# Interface mutations in a minibinder against YtkD

The target was the nucleoside triphosphatase YtkD from Bacillaceae.

Target sequence: MQEFYDYYNNPVKLSFKDHPFSSEPKHVWVICQYRGKWLLTEHKERGLEFPGGKVEEGETASEAAVREVKEETGGIVDQLRYVGQYFVKGKGGTIIKNVYFAEVLQLREEAHYFETNGPVLLEQLPEALPRQKEYSFMMKDKVLPCCLERIGTA

Starting binder sequence: SRRKNGVMHPALDRVVKELYGFLYDNVEDKSIKRELRRGAERYEEDDEALIEFLIRLFQRILREERSADVREGARELVEDLREAREEVRRQ

Predicted complex (target, then binder):
Amino acid sequence: MQEFYDYYNNPVKLSFKDHPFSSEPKHVWVICQYRGKWLLTEHKERGLEFPGGKVEEGETASEAAVREVKEETGGIVDQLRYVGQYFVKGKGGTIIKNVYFAEVLQLREEAHYFETNGPVLLEQLPEALPRQKEYSFMMKDKVLPCCLERIGTA
Amino acid sequence: SRRKNGVMHPALDRVVKELYGFLYDNVEDKSIKRELRRGAERYEEDDEALIEFLIRLFQRILREERSADVREGARELVEDLREAREEVRRQ
């Protein structure tokens, strides 16, 4: 269990255990790779981020993760691995998110990417990412580096 | 107040990005997201006008939203906008 604050100073709890906060999380966030590169999307309002979103009616969190990657990047997920779950005590209430790691097999051009400008491929994430204005606040707390460390050791 | 060198005041920029996260996480009404986008475009050169627009939008949320937690979060963000307004006025 790790505890810290997000970009806006909301309390966060992150765990790598199997769904410790909720068996039915309403949000997913998907750390993606395509051919050894990081696969991000550029959200029109928030900036560069890994894909994610809300779980829809009749959909599992795993299904939502696959869908959000395709919608926001055109990526066709080959392998999806549960990494962990985090809890944010945000303004407006508690948010619980599943974090996945996805290996993407194909990138297909979509007719449109809705809330995003489509895929962005990076060889490396910047060292001082929280200081980079083009990145979404969702990339700017300890969730990302903690999950990346976990992915690299598993 | 007109933006310096086309750049949003840092205090406002911080609050606006938090507002996007708040709406994404807590508000289902897609018309509010569309209004936010349109207001950001309409007032892109005028931080004070943008702040006044955002306050009105969030006062609508306070009237319409059923969740006490969401209403409390919206009140906090309105306070943050008022503080940003004072910082913009001192510019």

Nothing was tested at the bench, and every structure and change in binding described here was a model's prediction.

## Helix 1 and its surroundings

Trial 1 made Y24K in binder helix 1, where Tyr24 had rested against target Gly53 and formed a backbone hydrogen bond with Lys54. The result was a large predicted loss, so the starting design remained the template, the best design so far. The model could not place the variant reliably. A lysine was probably unwelcome so near the positive charges of target Arg46 and Lys54.

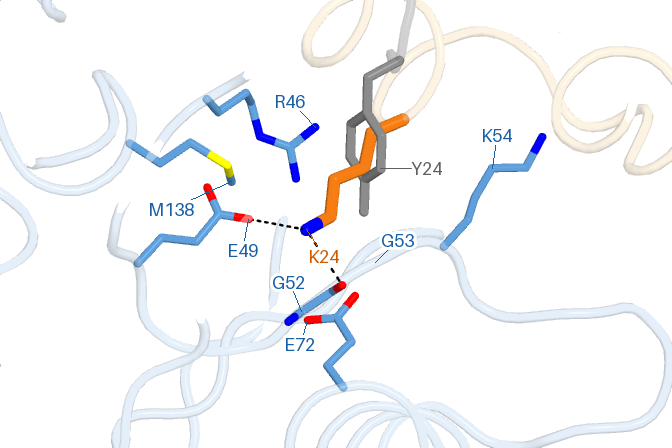
Y24K is shown near target Arg46, Gly53 and Lys54, with the old side chain gray, the new one orange and target residues blue. Only one of the repeated predictions is pictured each time, with dashes for its possible hydrogen bonds; a bond that most other predictions lack is treated as absent in the text.

Trial 2 combined E18D/E28K/K33Y. Binder Glu18 had contacted target Tyr8 and paired with Lys91, binder Glu28 had paired with target Lys54, and binder Lys33 had no steady partner. A large predicted loss ruled the set out, and no dependable complex emerged. Shortening one acid and reversing the charge of another may have disturbed both salt bridges, although the effects were not separated.

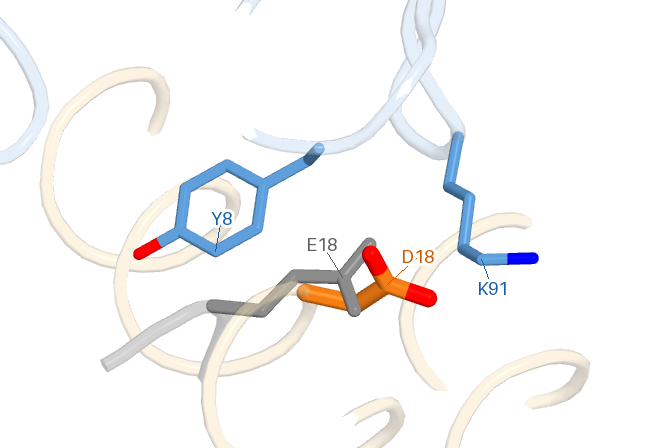
E18D is shown with target Tyr8 and Lys91.

Trial 3 introduced N26Y/D80E. Binder Asn26 had hydrogen-bonded to the backbone of target Lys91 and touched Gly92, while Asp80, on binder helix 4, had only grazed Lys91. The pair gave a large predicted gain and became the template.

Tyr26 lay against target Gly90, Gly92, Gly93 and Ile95 and hydrogen-bonded to the Gly93 backbone. Glu80 formed a salt bridge with target Lys91, against which binder Glu76 no longer packed. Glycines leave a loop's backbone exposed, which plausibly suited a flat ring with a polar tip, but this trial alone could not divide the credit.

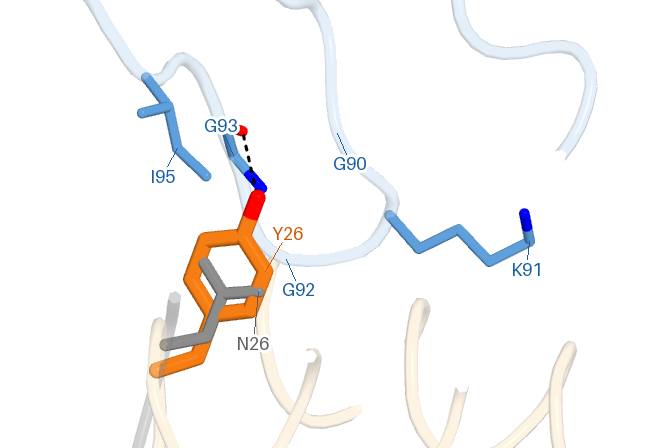
N26Y is shown beside target Gly90, Lys91, Gly92, Gly93 and Ile95.

## The surface around target Glu45 and Arg46

Trial 4 made three charge-preserving mutations, K17R/R37K/E76D. Arg37, on binder helix 2, had formed salt bridges with target Glu45 and Glu115. Binder Lys17 had brushed target Tyr8, Glu45, Arg46 and Phe137, and binder Glu76 had brushed Lys91. The variant was dropped after a large predicted loss.

Arg17 gained a backbone hydrogen bond to target Tyr8, and Asp76 stayed marginal. However, Lys37 kept neither salt bridge, and binder Arg14 lost its hold on target Tyr7 and Tyr8. Arginine's broad guanidinium group may have spanned the two acids in a way that lysine's single amine could not.

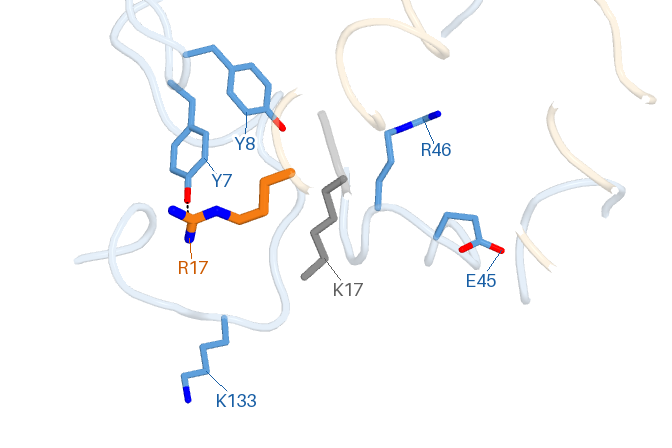
K17R is shown among target Tyr7, Tyr8, Glu45, Arg46 and Lys133.

Trial 5 tested Y20N/D69Y/G73F. Binder Tyr20 had leaned on target Glu45, while binder Asp69 and Gly73 had made only glancing contact with the target's Lys91 loop. The predicted loss was large, and the template was kept. With no trustworthy placement, the cause was uncertain. Removing the ring at position 20 may have cost packing, or two new rings on helix 4 may have crowded the loop.

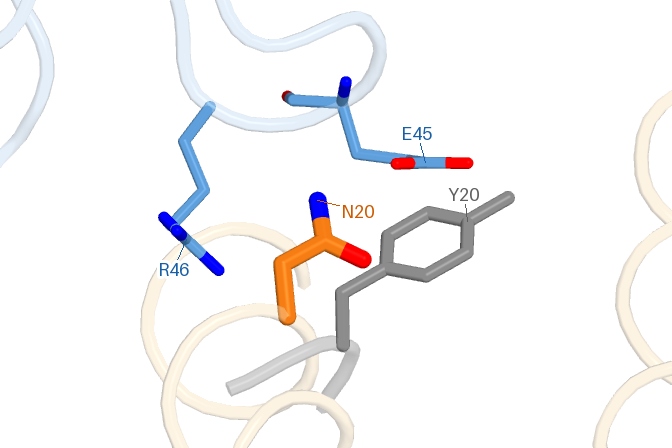
Y20N is shown near target Glu45 and Arg46, with the variant laid onto the template's pose.

Trial 6 applied K17S/Y20F/Y24I along binder helix 1. Lys17 had touched the target lightly, Tyr20 had contacted target Glu45, and Tyr24 had lain against target Gly53 and Lys54, hydrogen-bonding to the latter. Together the mutations caused a large predicted loss and were discarded. The model found no convincing bound arrangement. Losing both tyrosine hydroxyls could have mattered, as could placing serine and a β-branched isoleucine in a helix.

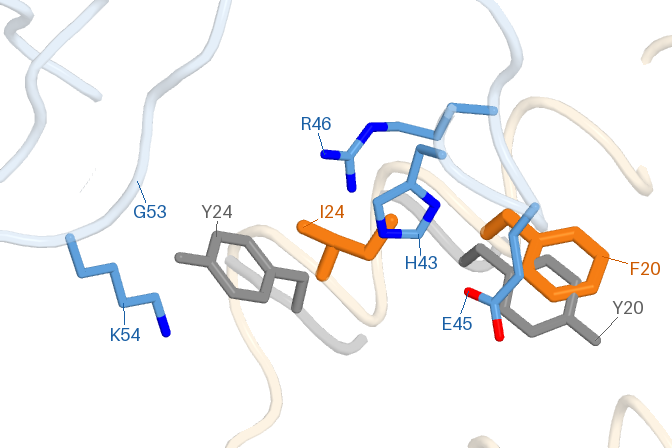
Y24I and Y20F are shown with target His43, Glu45, Arg46, Gly53 and Lys54.

Trial 7 made Y24D alone, replacing the same ring that lay against target Gly53 and Lys54. This produced a predicted gain, and the variant became the template. Asp24 kept the backbone hydrogen bond to Lys54 and formed a salt bridge with target Arg46, while binder Asp25 added its own backbone hydrogen bond to Lys54. Charge complementarity apparently outweighed the lost packing, a reading that also fitted the predicted loss with lysine here.

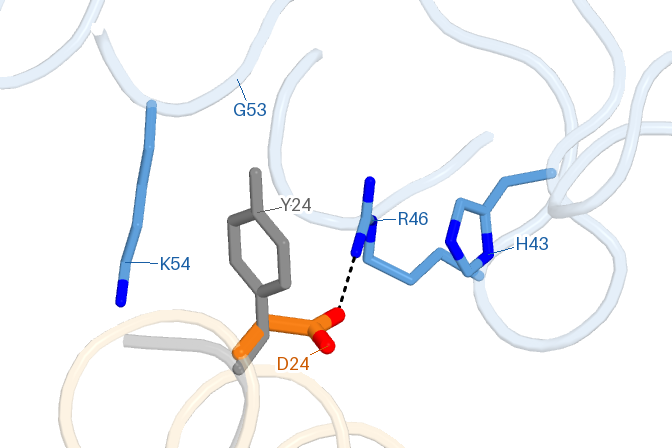
Y24D is shown with target His43, Arg46, Gly53 and Lys54.

## The binder's outer positions and target Tyr7 and Tyr8

Trial 8 made E45D in a binder loop, where the binder's own Glu45 had no lasting contact with the target. Predicted binding was essentially unchanged, and the template stood. Asp45 found no partner either, as might be expected of a conservative mutation away from the interface.

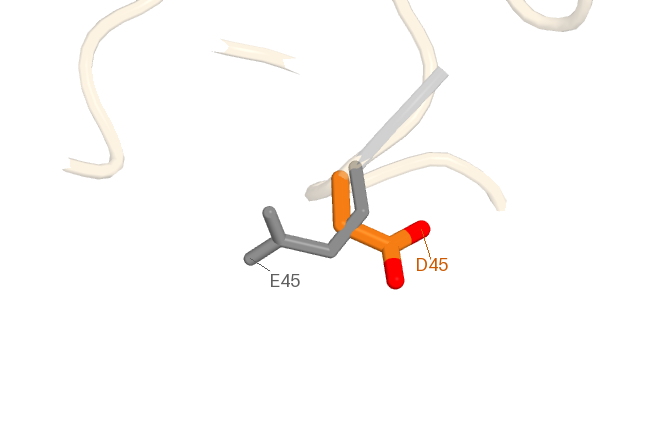
Binder mutation E45D is shown, with no target residue close enough to draw.

Trial 9 combined R14Y/L62A/R90A. Binder Arg14 had packed against and hydrogen-bonded to target Tyr7 and Tyr8, whereas binder Leu62 and Arg90 had no steady target contacts. A predicted gain carried all three mutations into the template.

Tyr14 retained the packing and the backbone hydrogen bond to Tyr8 but gave up the hydrogen bonds to Tyr7. Neither alanine engaged the target. An aromatic ring may have matched the two target tyrosines better, although the contacts did not clearly explain the gain, and the alanines could have acted through the binder's fold.

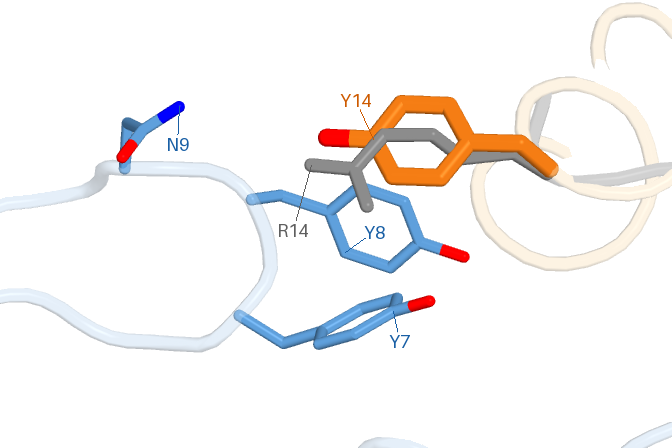
R14Y is shown beside target Tyr7, Tyr8 and Asn9.

## Helix 4 and target Lys91

Trial 10 made E80D, shortening the binder glutamate that had paired with target Lys91. Neither a predicted gain nor a loss resulted, and Glu80 was retained. Asp80 scarcely reached the lysine, so the salt bridge seemed to be worth little. Because this reversed half of trial 3, it pointed to N26Y as the main source of that gain.

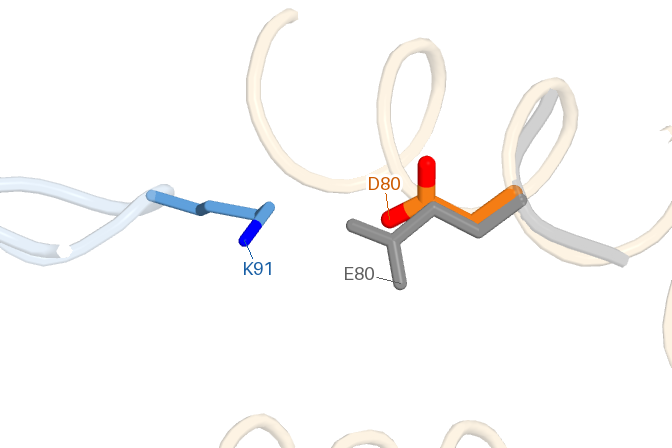
E80D is shown with target Lys91.

Trial 11, E80Q, removed the charge from that same partner of Lys91 while preserving its length. The prediction stayed about level, leaving the template as it was. Gln80 made only faint contact with the lysine. Surface salt bridges often contribute little because water already solvates both charges well, and that may have applied here.

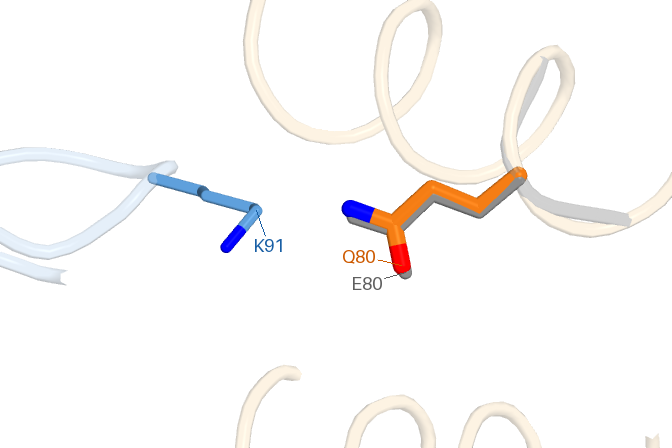
E80Q is shown with target Lys91.

## Across helices 1 and 2

Trial 12 introduced K17G/D24Q/Y26I. Binder Lys17 had skimmed the target, Asp24 had paired with target Arg46, and Tyr26 had covered the target's glycine-rich loop. The set brought a large predicted loss and was not adopted. No reliable complex was modelled. Each mutation offered a possible cause, since glycine tends to destabilize helices, glutamine lacks the acid's charge, and isoleucine has neither a flat face nor a hydroxyl.

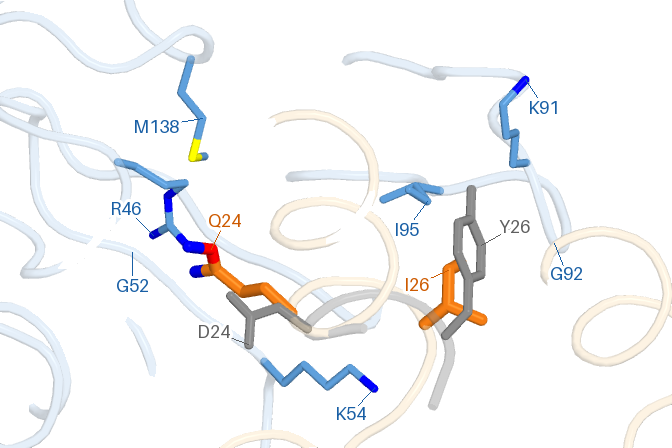
Y26I and D24Q are shown with target Arg46, Lys54, Lys91, Gly92 and Ile95.

Trial 13 tested E18D/G21A/R37F. Binder Glu18 had engaged target Tyr8 and Lys91, Gly21 had just reached target Phe137, and Arg37 had bridged target Glu45 and Glu115. A predicted loss left the template in place.

Asp18 kept its salt bridge and its Tyr8 contacts but no longer packed against Lys91. Ala21 settled against Phe137, while Phe37 could make neither of arginine's salt bridges. The added methyl contact probably failed to offset what was given up.

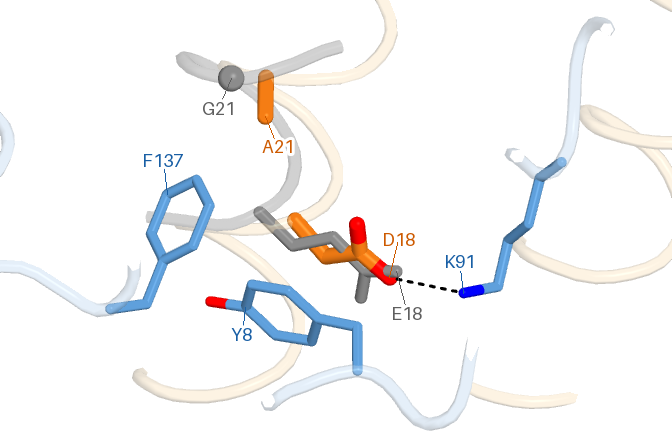
E18D and G21A are shown with target Tyr8, Lys91 and Phe137.

Trial 14 made R42E/E65A at two binder positions, in helix 2 and a loop, that had no consistent target contact. The outcome was neutral for predicted binding, and the pair was not carried forward. Neither new residue engaged the target, which suggested that charge at these sites mattered little.

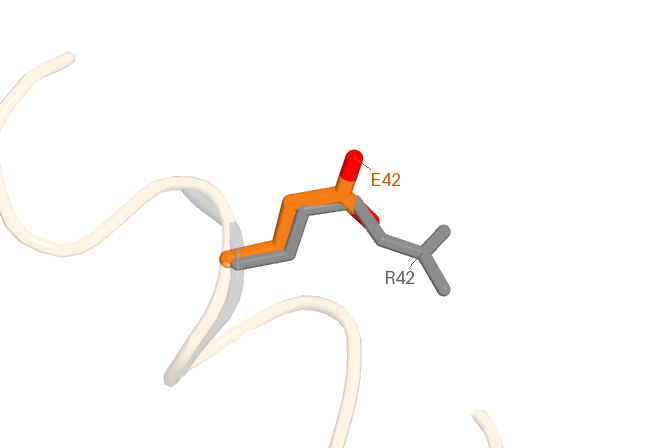
R42E is shown, with no target residue near enough to draw.

## The target's glycine-rich loop

Trial 15 paired K17R/Y26W. Binder Lys17 had lightly touched target Tyr8, Glu45 and Phe137, and Tyr26 had lain along the loop, hydrogen-bonded to target Gly93. The variant showed a predicted loss and was set aside.

Arg17 remained peripheral. Trp26 contacted target Gly92 through Ile95 but lacked the Gly90 contact and the Gly93 hydrogen bond, and binder Arg37 lost its bridge to target Glu115. The larger ring may have fitted the loop less well, although K17R could also have contributed.

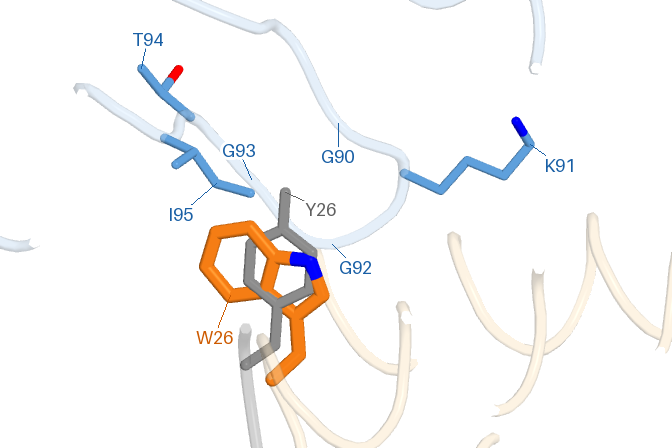
Y26W is shown along target residues Gly90 to Ile95.

Trial 16 placed E76F/E80L on binder helix 4, where Glu76 had grazed target Lys91 and Glu80 had paired with it. The outcome was a predicted loss, so the template was unchanged. Phe76 packed against Lys91, but binder Leu77 ceased to, and Leu80 had no steady contact. Since the Glu80 salt bridge had appeared dispensable, likelier causes were the displaced Leu77 contact or the removal of two acids near the lysine at once.

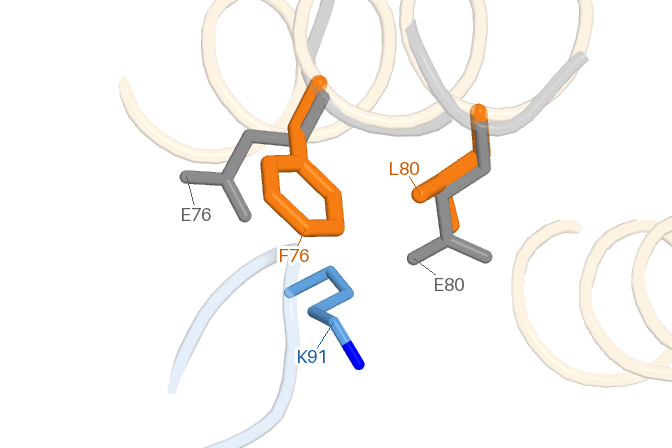
E76F and E80L are shown with target Lys91.

## The whole interface

The best design was the template from trial 9. It carried R14Y/Y24D/N26Y/L62A/D80E/R90A and showed a large predicted gain over the start, with a confidently modelled interface.

Final binder sequence: SRRKNGVMHPALDYVVKELYGFLDDYVEDKSIKRELRRGAERYEEDDEALIEFLIRLFQRIAREERSADVREGARELVEELREAREEVRAQ

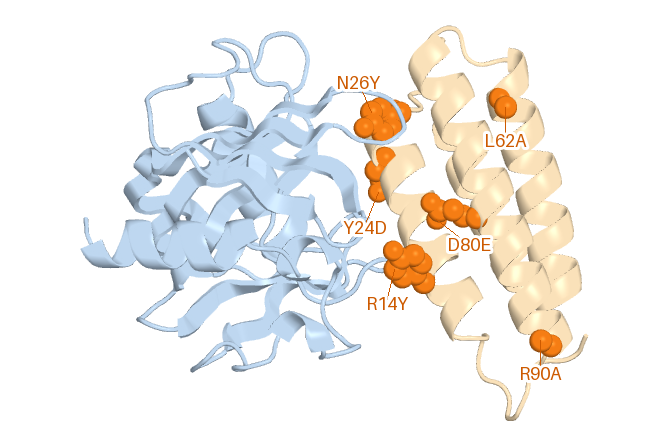
The final complex is shown with the target pale blue, the binder pale orange and side chains that differ from the start as orange spheres.

The predictions favored a binder whose helix 1 carried most of the interface. The best-supported choices were aspartate at position 24, facing target Arg46, and tyrosine at 26, lying on the glycine-rich loop. Tyrosine at 14 suited target Tyr7 and Tyr8, though it was never tested alone. Along the same helix, Glu18 engaged target Tyr8 and Lys91, Tyr20 met target Glu45, Phe22 met target Lys91 and Gly92, and Asp25 met target Ile95.

On helix 2 the predictions favored positive charge, with Arg37 bridging target Glu45 and Glu115 and Lys33 also pairing with Glu115. On helix 4, Leu77 rested against target Lys91, while position 80 accepted glutamate, aspartate or glutamine.

The clearest thing to avoid was lysine at position 24. On evidence from combined mutations only, the predictions also disfavored shortening Glu18, replacing Tyr20, Tyr26 or Arg37, and adding aromatic bulk to helix 4 beside target Lys91.